Q: How does a nanobody hold a site where greasy side chains lie among charged and polar ones? It has to cover the former without stranding the latter. The target is a Nudix hydrolase domain-containing protein from the Parcubacteria group, possibly a single domain of it.

Target sequence: MKIRVRAVIVVNGLILLIHRIKEGLEYWVFPGGGVEESDRSPEQALERECLEEIGVVVRVDNVFADEIKEDVAERELFYRCEILSGEVGTGKGPEFQPGSNYKGTYDFQWIPVAELGRYDAKPETIKNKVIEEVT

Starting nanobody: EVQLAESGGGLVEPGGSLRLSCAASGRIDDDYSMGWGRQAPGKQRELVATIISPGIKAYVDSVKGRFTISRDNAKNTVYLQMNSLKPEDTAVYYCNAQHPSSYPWSNISWGQGTQVTVSS

Folding the sequences together gives this model.
């Protein structure tokens, strides 16, 4: 079973999401990625992913949600995270390098949780849980 | 308890600038996030910007590129530099603060507000 880790970063009513426009579809996703064999734990994998993708060092607090997608044999672990240092958008992922072949739009946005219901943020269950816990 | 006191509001023409200040006192430390929200007449309060320790800044899209948030930790004061002001920026602006380890995240402290009016 493939394990993915996702960061739930909410500060002062604003949540950090990735805005994507790909193949005519517009949506928002939680930062994160796959757990690799070199990772010592899902938490360490998420620390690594946040530094690589976002450009920030995080403290991984607690499991926010644990979702199993049986049809694709995947498990997604959502963790509450706090940013300790860095600058959002300075990650070293392929999407941020000059000359990237990425064909969609990919950027980080801080979105008011009170307005999150108007965004196609995925997965919907996690979006709704965030809304419930902030409002 | 955290007490927040806003200042620097006023009347300004479209395209003008204002700088808001918010002094924090009470049980506050450098780990608190501080920010700004605003409420126009007949509308709900909306978030505008926040500054996260250790200085990471977040803005809603409607003000990005026009507003700059900054913080002086020695004075426990947060600032909002508002440039290229538009009539739709007219609102009462409220300072806010939240401890980053608060859970659930709804525990935000708010100030009394300062009026900003953008009119010709």
């Amino acid at each position: 079973m493939k394990i993915r880790v996702r960061a739930v970063i909410v500060v002062n009513g604003l949540i950090l999401l990735i805005h994507r426009i790909k193949e005519g579809l517009e949506y928002w996703v939680f930062p994160g990625g796959g757990v690799e064999e070199s990772d010592r734990s899902p938490e360490q994998a998420l620390e690594r992913e946040c530094l690589e993708e976002i450009g920030v060092v995080v403290r991984v607090d607690n499991v926010f949600a644990d979702e199993i997608k049986e049809d694709v044999a995947e498990r997604e672990l959502f963790y509450r995270c706090e940013i300790l240092s860095g600058e959002v958008g300075t990650g070293k992922g392929p999407e941020f390098q000059p000359g990237s072949n990425y064909k969609g739009t990919y950027d980080f946005q801080w979105i008011p949780v009170a307005e999150l219901g108007r965004y196609d943020a995925k997965p919907e269950t996690i979006k709704n849980k965030v809304i419930e816990e902030v409002t | 308890e955290v007490q927040l006191a806003e200042s620097g509001g006023g009347l300004v023409e479209p395209g003008g600038s204002l700088r808001l200040s918010c002094a924090a006192s009470g049980r506050i430390d450098d780990d608190y996030s501080m920010g700004w929200g605003r409420q126009a007449p007949g509308k709900q309060r909306e978030l505008v910007a926040t500054i996260i320790s250790p200085g990471i800044k977040a803005y809603v899209d409607s003000v990005k590129g026009r507003f700059t948030i900054s913080r002086d930790n020695a004075k426990n004061t947060v600032y909002l530099q508002m440039n290229s002001l538009k009539p739709e920026d007219t609102a009462v602006y409220y300072c806010n603060a939240q401890h980053p380890s608060s859970y659930p995240w709804s525990n935000i402290s708010w100030g009394q507000g300062t009026q900003v009016t953008v009119s010709s």

A: Computation supplies both the structures and the verdicts on whether binding rises, falls or holds; nothing is measured. Numbering is sequential along each chain, without an antibody scheme.

At the start, the binder's CDR2 lies against hydrophobic target residues including V11, I83 and W110. Binder T50, N96 and Q98 hydrogen-bond to target N12, while CDR3 reaches target R80, E133 and V134. Each variant is compared with the baseline, the best design so far.

Q: What does S106T do in CDR3?

A: Predicted binding is about the same, so the baseline stays. Serine only grazes target V134. Threonine, with an extra methyl, rests against it, to no evident benefit.

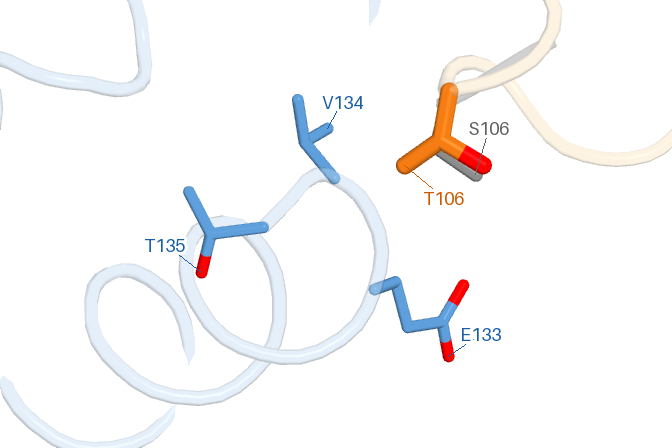
S106T near target E133, V134 and T135, with the old side chain gray, the new one orange and target residues blue. These views use one predicted model apiece and draw its polar contacts as dashes; only those that persist from model to model count as bonds in the text.

Q: And W105D, next door?

A: This is a far poorer predicted binder. The tryptophan lies against target V8, V10, F64, R80 and V134, whereas the aspartate variant has no reliable placement. A small, charged group is probably a poor substitute on this largely nonpolar patch.

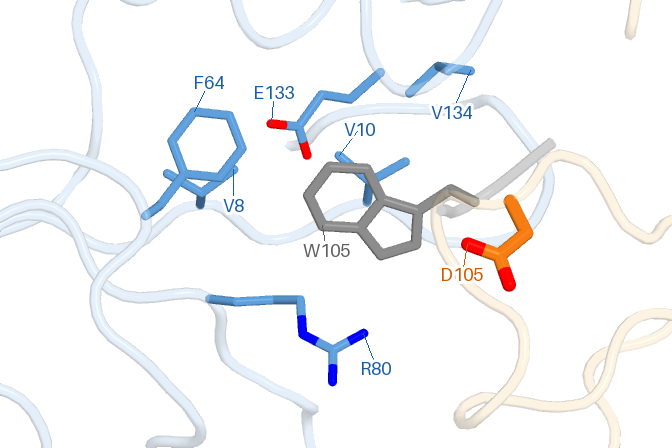
W105D laid onto the earlier pose, near target V8, V10, F64 and V134.

Q: How does S33A fare in CDR1?

A: It is a better predicted binder and becomes the baseline. Both side chains only brush target V11 and N12. Elsewhere, binder L47 gains contact with target P112, and binder Y103 and W105 with target E133. Dropping the hydroxyl may let the surfaces settle together, though the local contacts do not explain the gain.

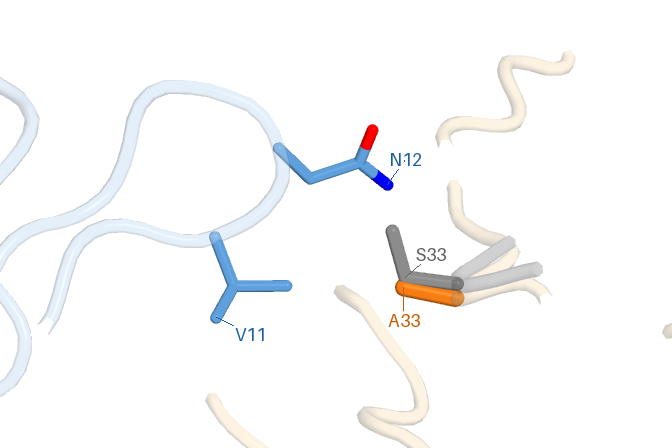
S33A beside target V11 and N12.

Q: What about Y103W in CDR3?

A: The variant is a poorer predicted binder. Tyrosine rests on target R80 and E133 and hydrogen-bonds to the latter; tryptophan keeps only R80. Binder W105 also loses target F64 and R80. The missing hydroxyl and bulkier ring may both matter.

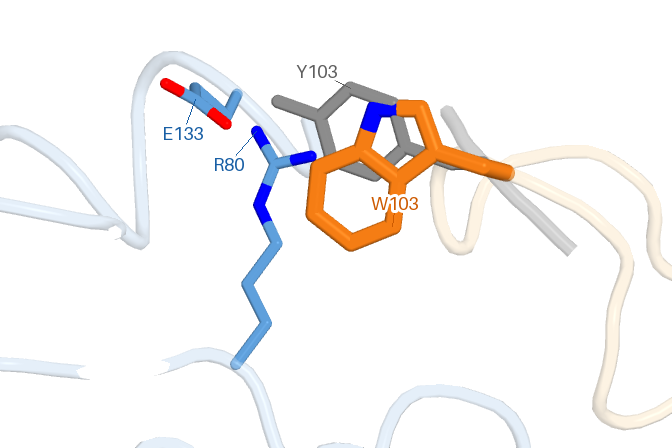
Y103W with target R80 and E133.

Q: What follows from G35D in CDR1?

A: A far poorer predicted binder results. Glycine just reaches target N12, and with aspartate no convincing complex emerges. A charged side chain may crowd the hydrogen bonds around that asparagine.

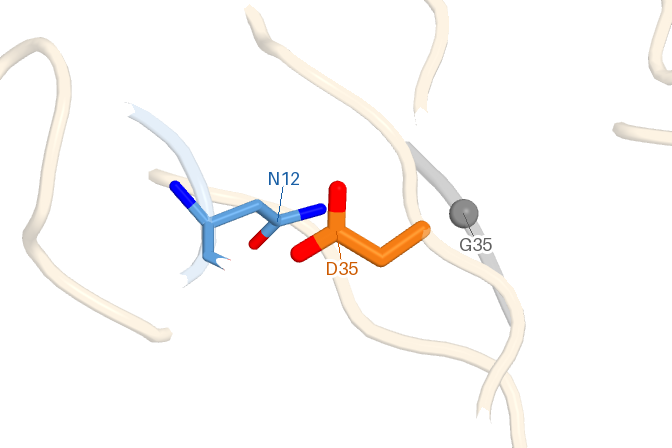
G35D laid onto the earlier pose, beside target N12.

Q: And I56F in CDR2?

A: It is a much poorer predicted binder. Isoleucine sits against target I83, while the phenylalanine variant cannot be placed with confidence. Both are hydrophobic, so the ring's size or shape is the likelier problem.

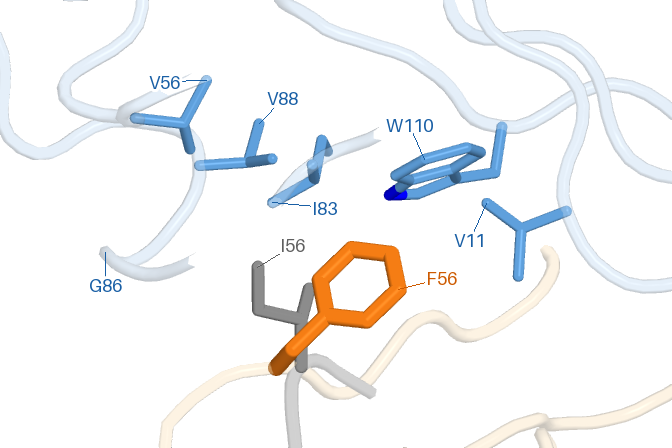
I56F among target V11, I83, V88 and W110.

Q: What happens with P54E in CDR2 plus S106D?

A: Together they make a far poorer predicted binder, with no dependable pose. In the baseline, the proline contacts target L84 and S85, and the serine now rests on target V134. Each mutation puts a negative charge near a hydrophobic side chain, but their effects cannot be separated.

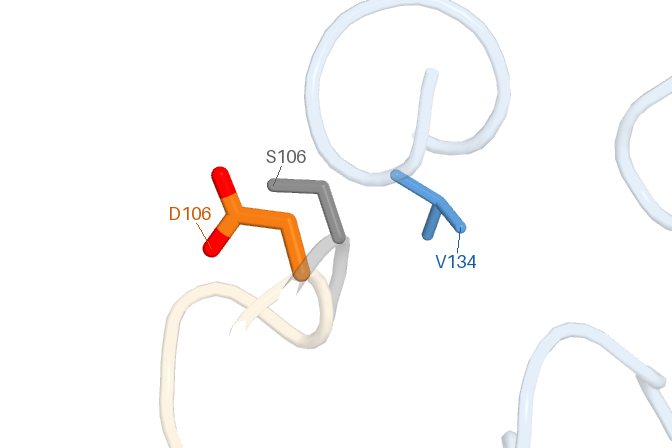
S106D beside target V134.

Q: How about S106N?

A: It is a comparable predicted binder and is not kept. Asparagine preserves the contact with target V134, though binder L47 loses target P112. This position seems to tolerate modest, neutral polar side chains.

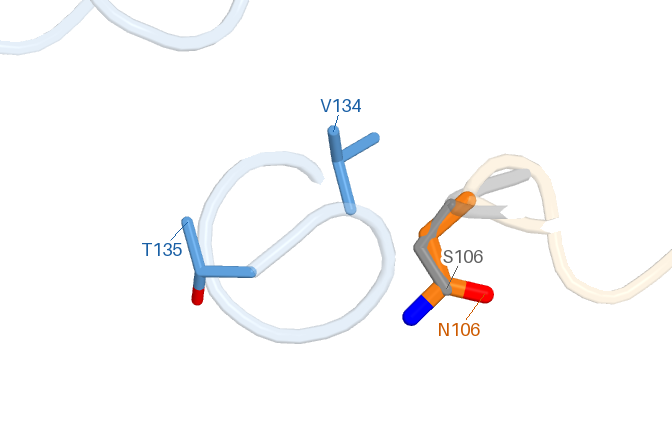
S106N near target V134 and T135.

Q: What does W105L do?

A: It gives a poorer predicted binder. Of the tryptophan's target partners, leucine keeps only V134, and it adds target G13. Binder Y103 also loses its hydrogen bond to target E133. The broad ring may both cover the patch and position the loop.

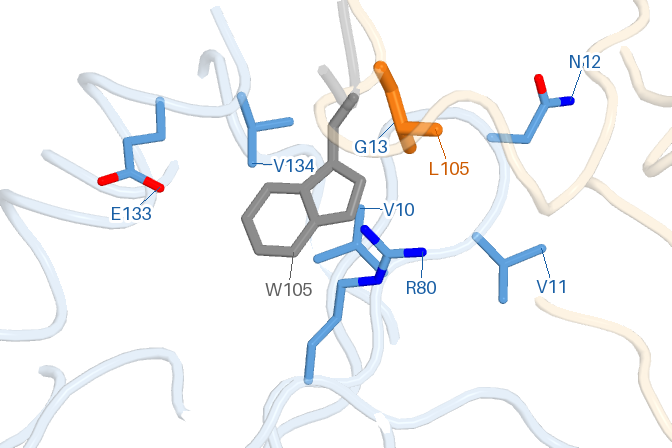
W105L near target V10, G13, R80 and V134.

Q: And W105D, now with A33 in place?

A: This variant is a poorer predicted binder. Aspartate makes no lasting contact where tryptophan spanned the patch around target V10 and F64. The hydrogen bond from binder Y103 to target E133 goes too, again suggesting that the ring supports its neighbours.

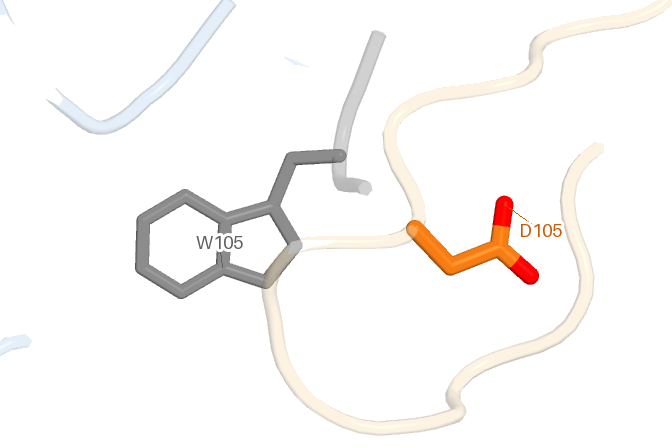
W105D, with the old binder laid onto the new pose.

Q: What comes of A58I in CDR2?

A: The result is a better predicted binder, and I58 joins A33 in the baseline. Alanine contacts target W110; isoleucine reaches target L14 as well, plausibly filling spare hydrophobic space. Binder A33 also settles against target N12, although binder V60 loses target P112.

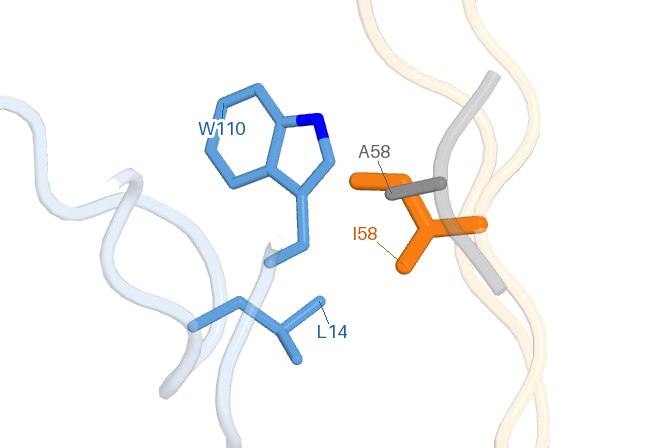
A58I with target L14 and W110.

Q: How does S101T fare in CDR3?

A: It is a far poorer predicted binder. Serine grazes target E82, while threonine grazes target R80 instead. Farther away, binder T50 and I58 lose target L14, and binder I52 loses target W110, though I58 gains target V11. The branched side chain may reshape the loop and shift the whole binder.

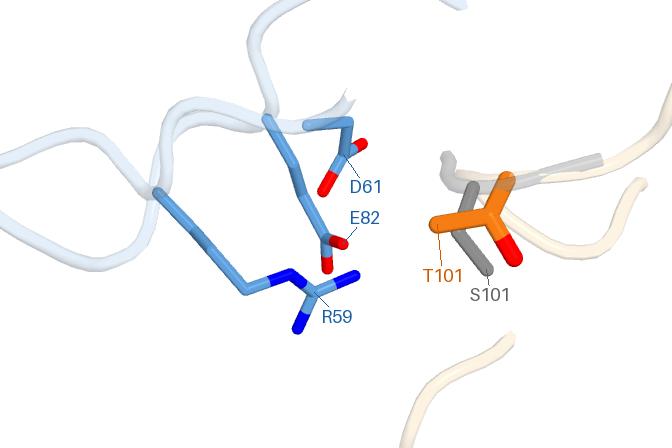
S101T near target R59, D61 and E82.

Q: What about G35A with I58Q?

A: The pair yields a much poorer predicted binder, whose placement is uncertain. Alanine adds bulk near target N12, and glutamine brings a polar amide where isoleucine met target L14 and W110. Either could be responsible.

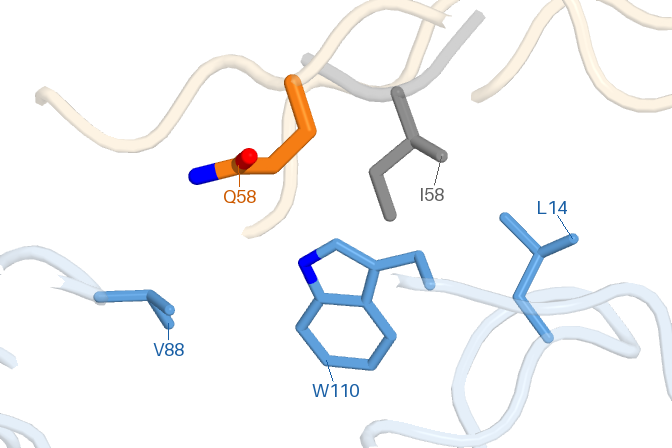
I58Q near target L14, V88 and W110.

Q: And W105L on the baseline carrying I58?

A: Here it is a far poorer predicted binder, and no credible pose forms. Leucine is hydrophobic but probably too small to replace a ring spanning target V8, F64 and V134.

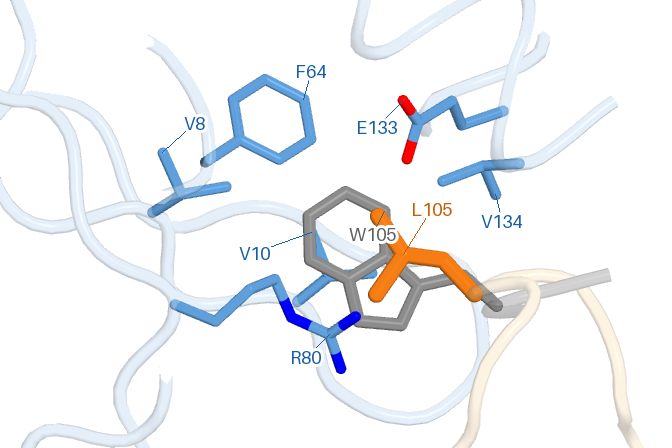
W105L near target V8, V10, F64 and V134.

Q: What do I52F in CDR2 and W105V do together?

A: They produce a far poorer predicted binder with no reliable docking position. Phenylalanine enlarges a side chain lying against target V11 and W110, while valine removes the ring from the patch around target F64. The other substitutions for W105 make valine suspect, but neither mutation is isolated.

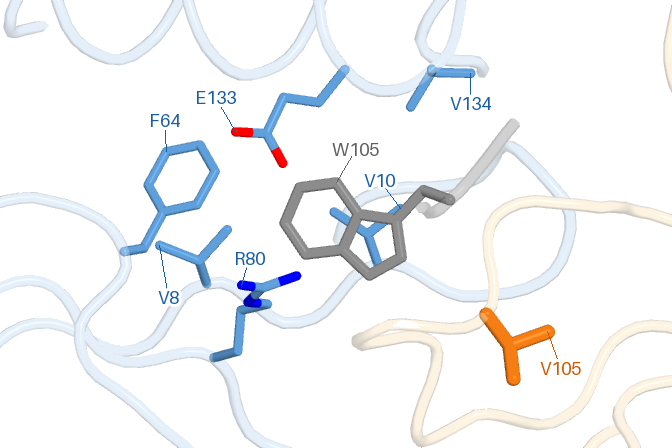
W105V laid onto the earlier pose, near target V10, F64 and V134.

Q: How does G35L turn out?

A: It is a much poorer predicted binder, lacking a trustworthy pose. Since neutral leucine fares like aspartate, limited room near target N12 or within the nanobody seems a better explanation than charge alone.

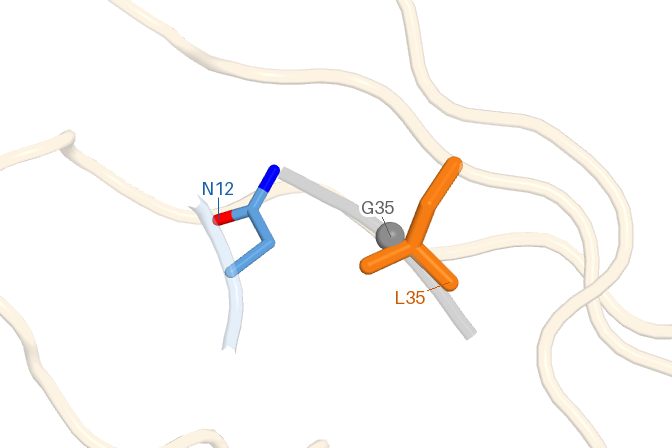
G35L beside target N12.

Q: And A33L?

A: This makes a far poorer predicted binder. Alanine sits against target N12, but with leucine the complex is unresolved. Serine and alanine both fit, which suggests a space for small side chains.

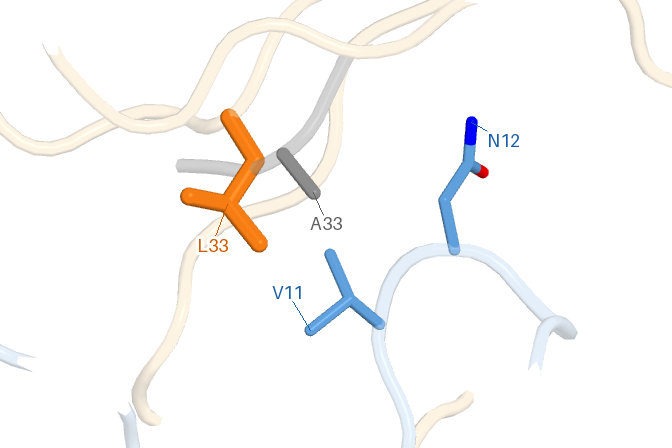
A33L beside target V11 and N12.

Q: What about I52L with P104K in CDR3?

A: The combination is a better predicted binder, and both mutations are kept. Leucine retains target V11 and trades target W110 for I83. Lysine, like proline, only skims target E133, and also brushes target V134. Its charge could suit the glutamate, but no salt bridge appears.

Binder I58 gains target V11, binder Y103 gains target V10, and binder W105 forms a backbone-to-backbone hydrogen bond with target V134. Some contacts go, including binder W105 with target V8, P54 with target S85, and T50 with target L14. Neither mutation can be credited alone.

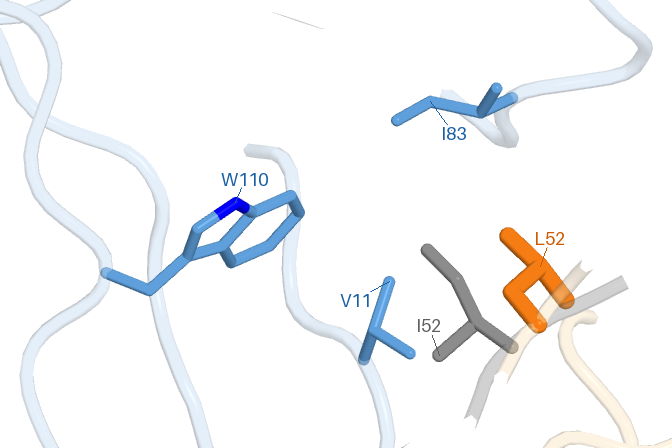
I52L with target V11, I83 and W110.

Q: Which design is best overall?

A: The one carrying S33A, I52L, A58I and P104K. It is a far better predicted binder than the start, with moderate confidence in the modelled interface.

Final nanobody: EVQLAESGGGLVEPGGSLRLSCAASGRIDDDYAMGWGRQAPGKQRELVATILSPGIKIYVDSVKGRFTISRDNAKNTVYLQMNSLKPEDTAVYYCNAQHPSSYKWSNISWGQGTQVTVSS

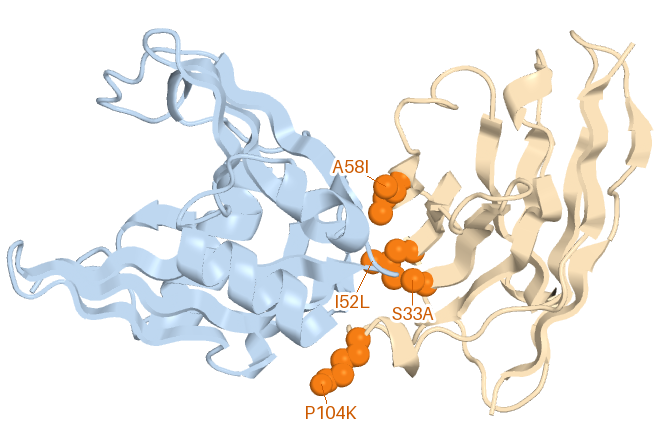
The final complex, with the target pale blue, the binder pale orange and side chains that differ from the start as orange spheres.

Q: What does this target want from a binder?

A: The predictions favor aliphatic side chains at binder positions 52, 56 and 58, covering target V11, L14, I83 and W110. Around target N12, they favor a small A33 and a bare G35. Binder T50, N96 and Q98 supply hydrogen bonds there, though none is varied.

In CDR3, they favor serine at 101, tyrosine at 103 for its hydrogen bond to target E133, and tryptophan at 105. That tryptophan outperforms its replacements in earlier baselines, although its clear contact in the final model is through the backbone. Binder position 106 accepts serine, threonine or asparagine.

The predictions argue against bulk at binder positions 33 and 35, phenylalanine at 56, threonine at 101, tryptophan at 103, and smaller or acidic side chains at 105.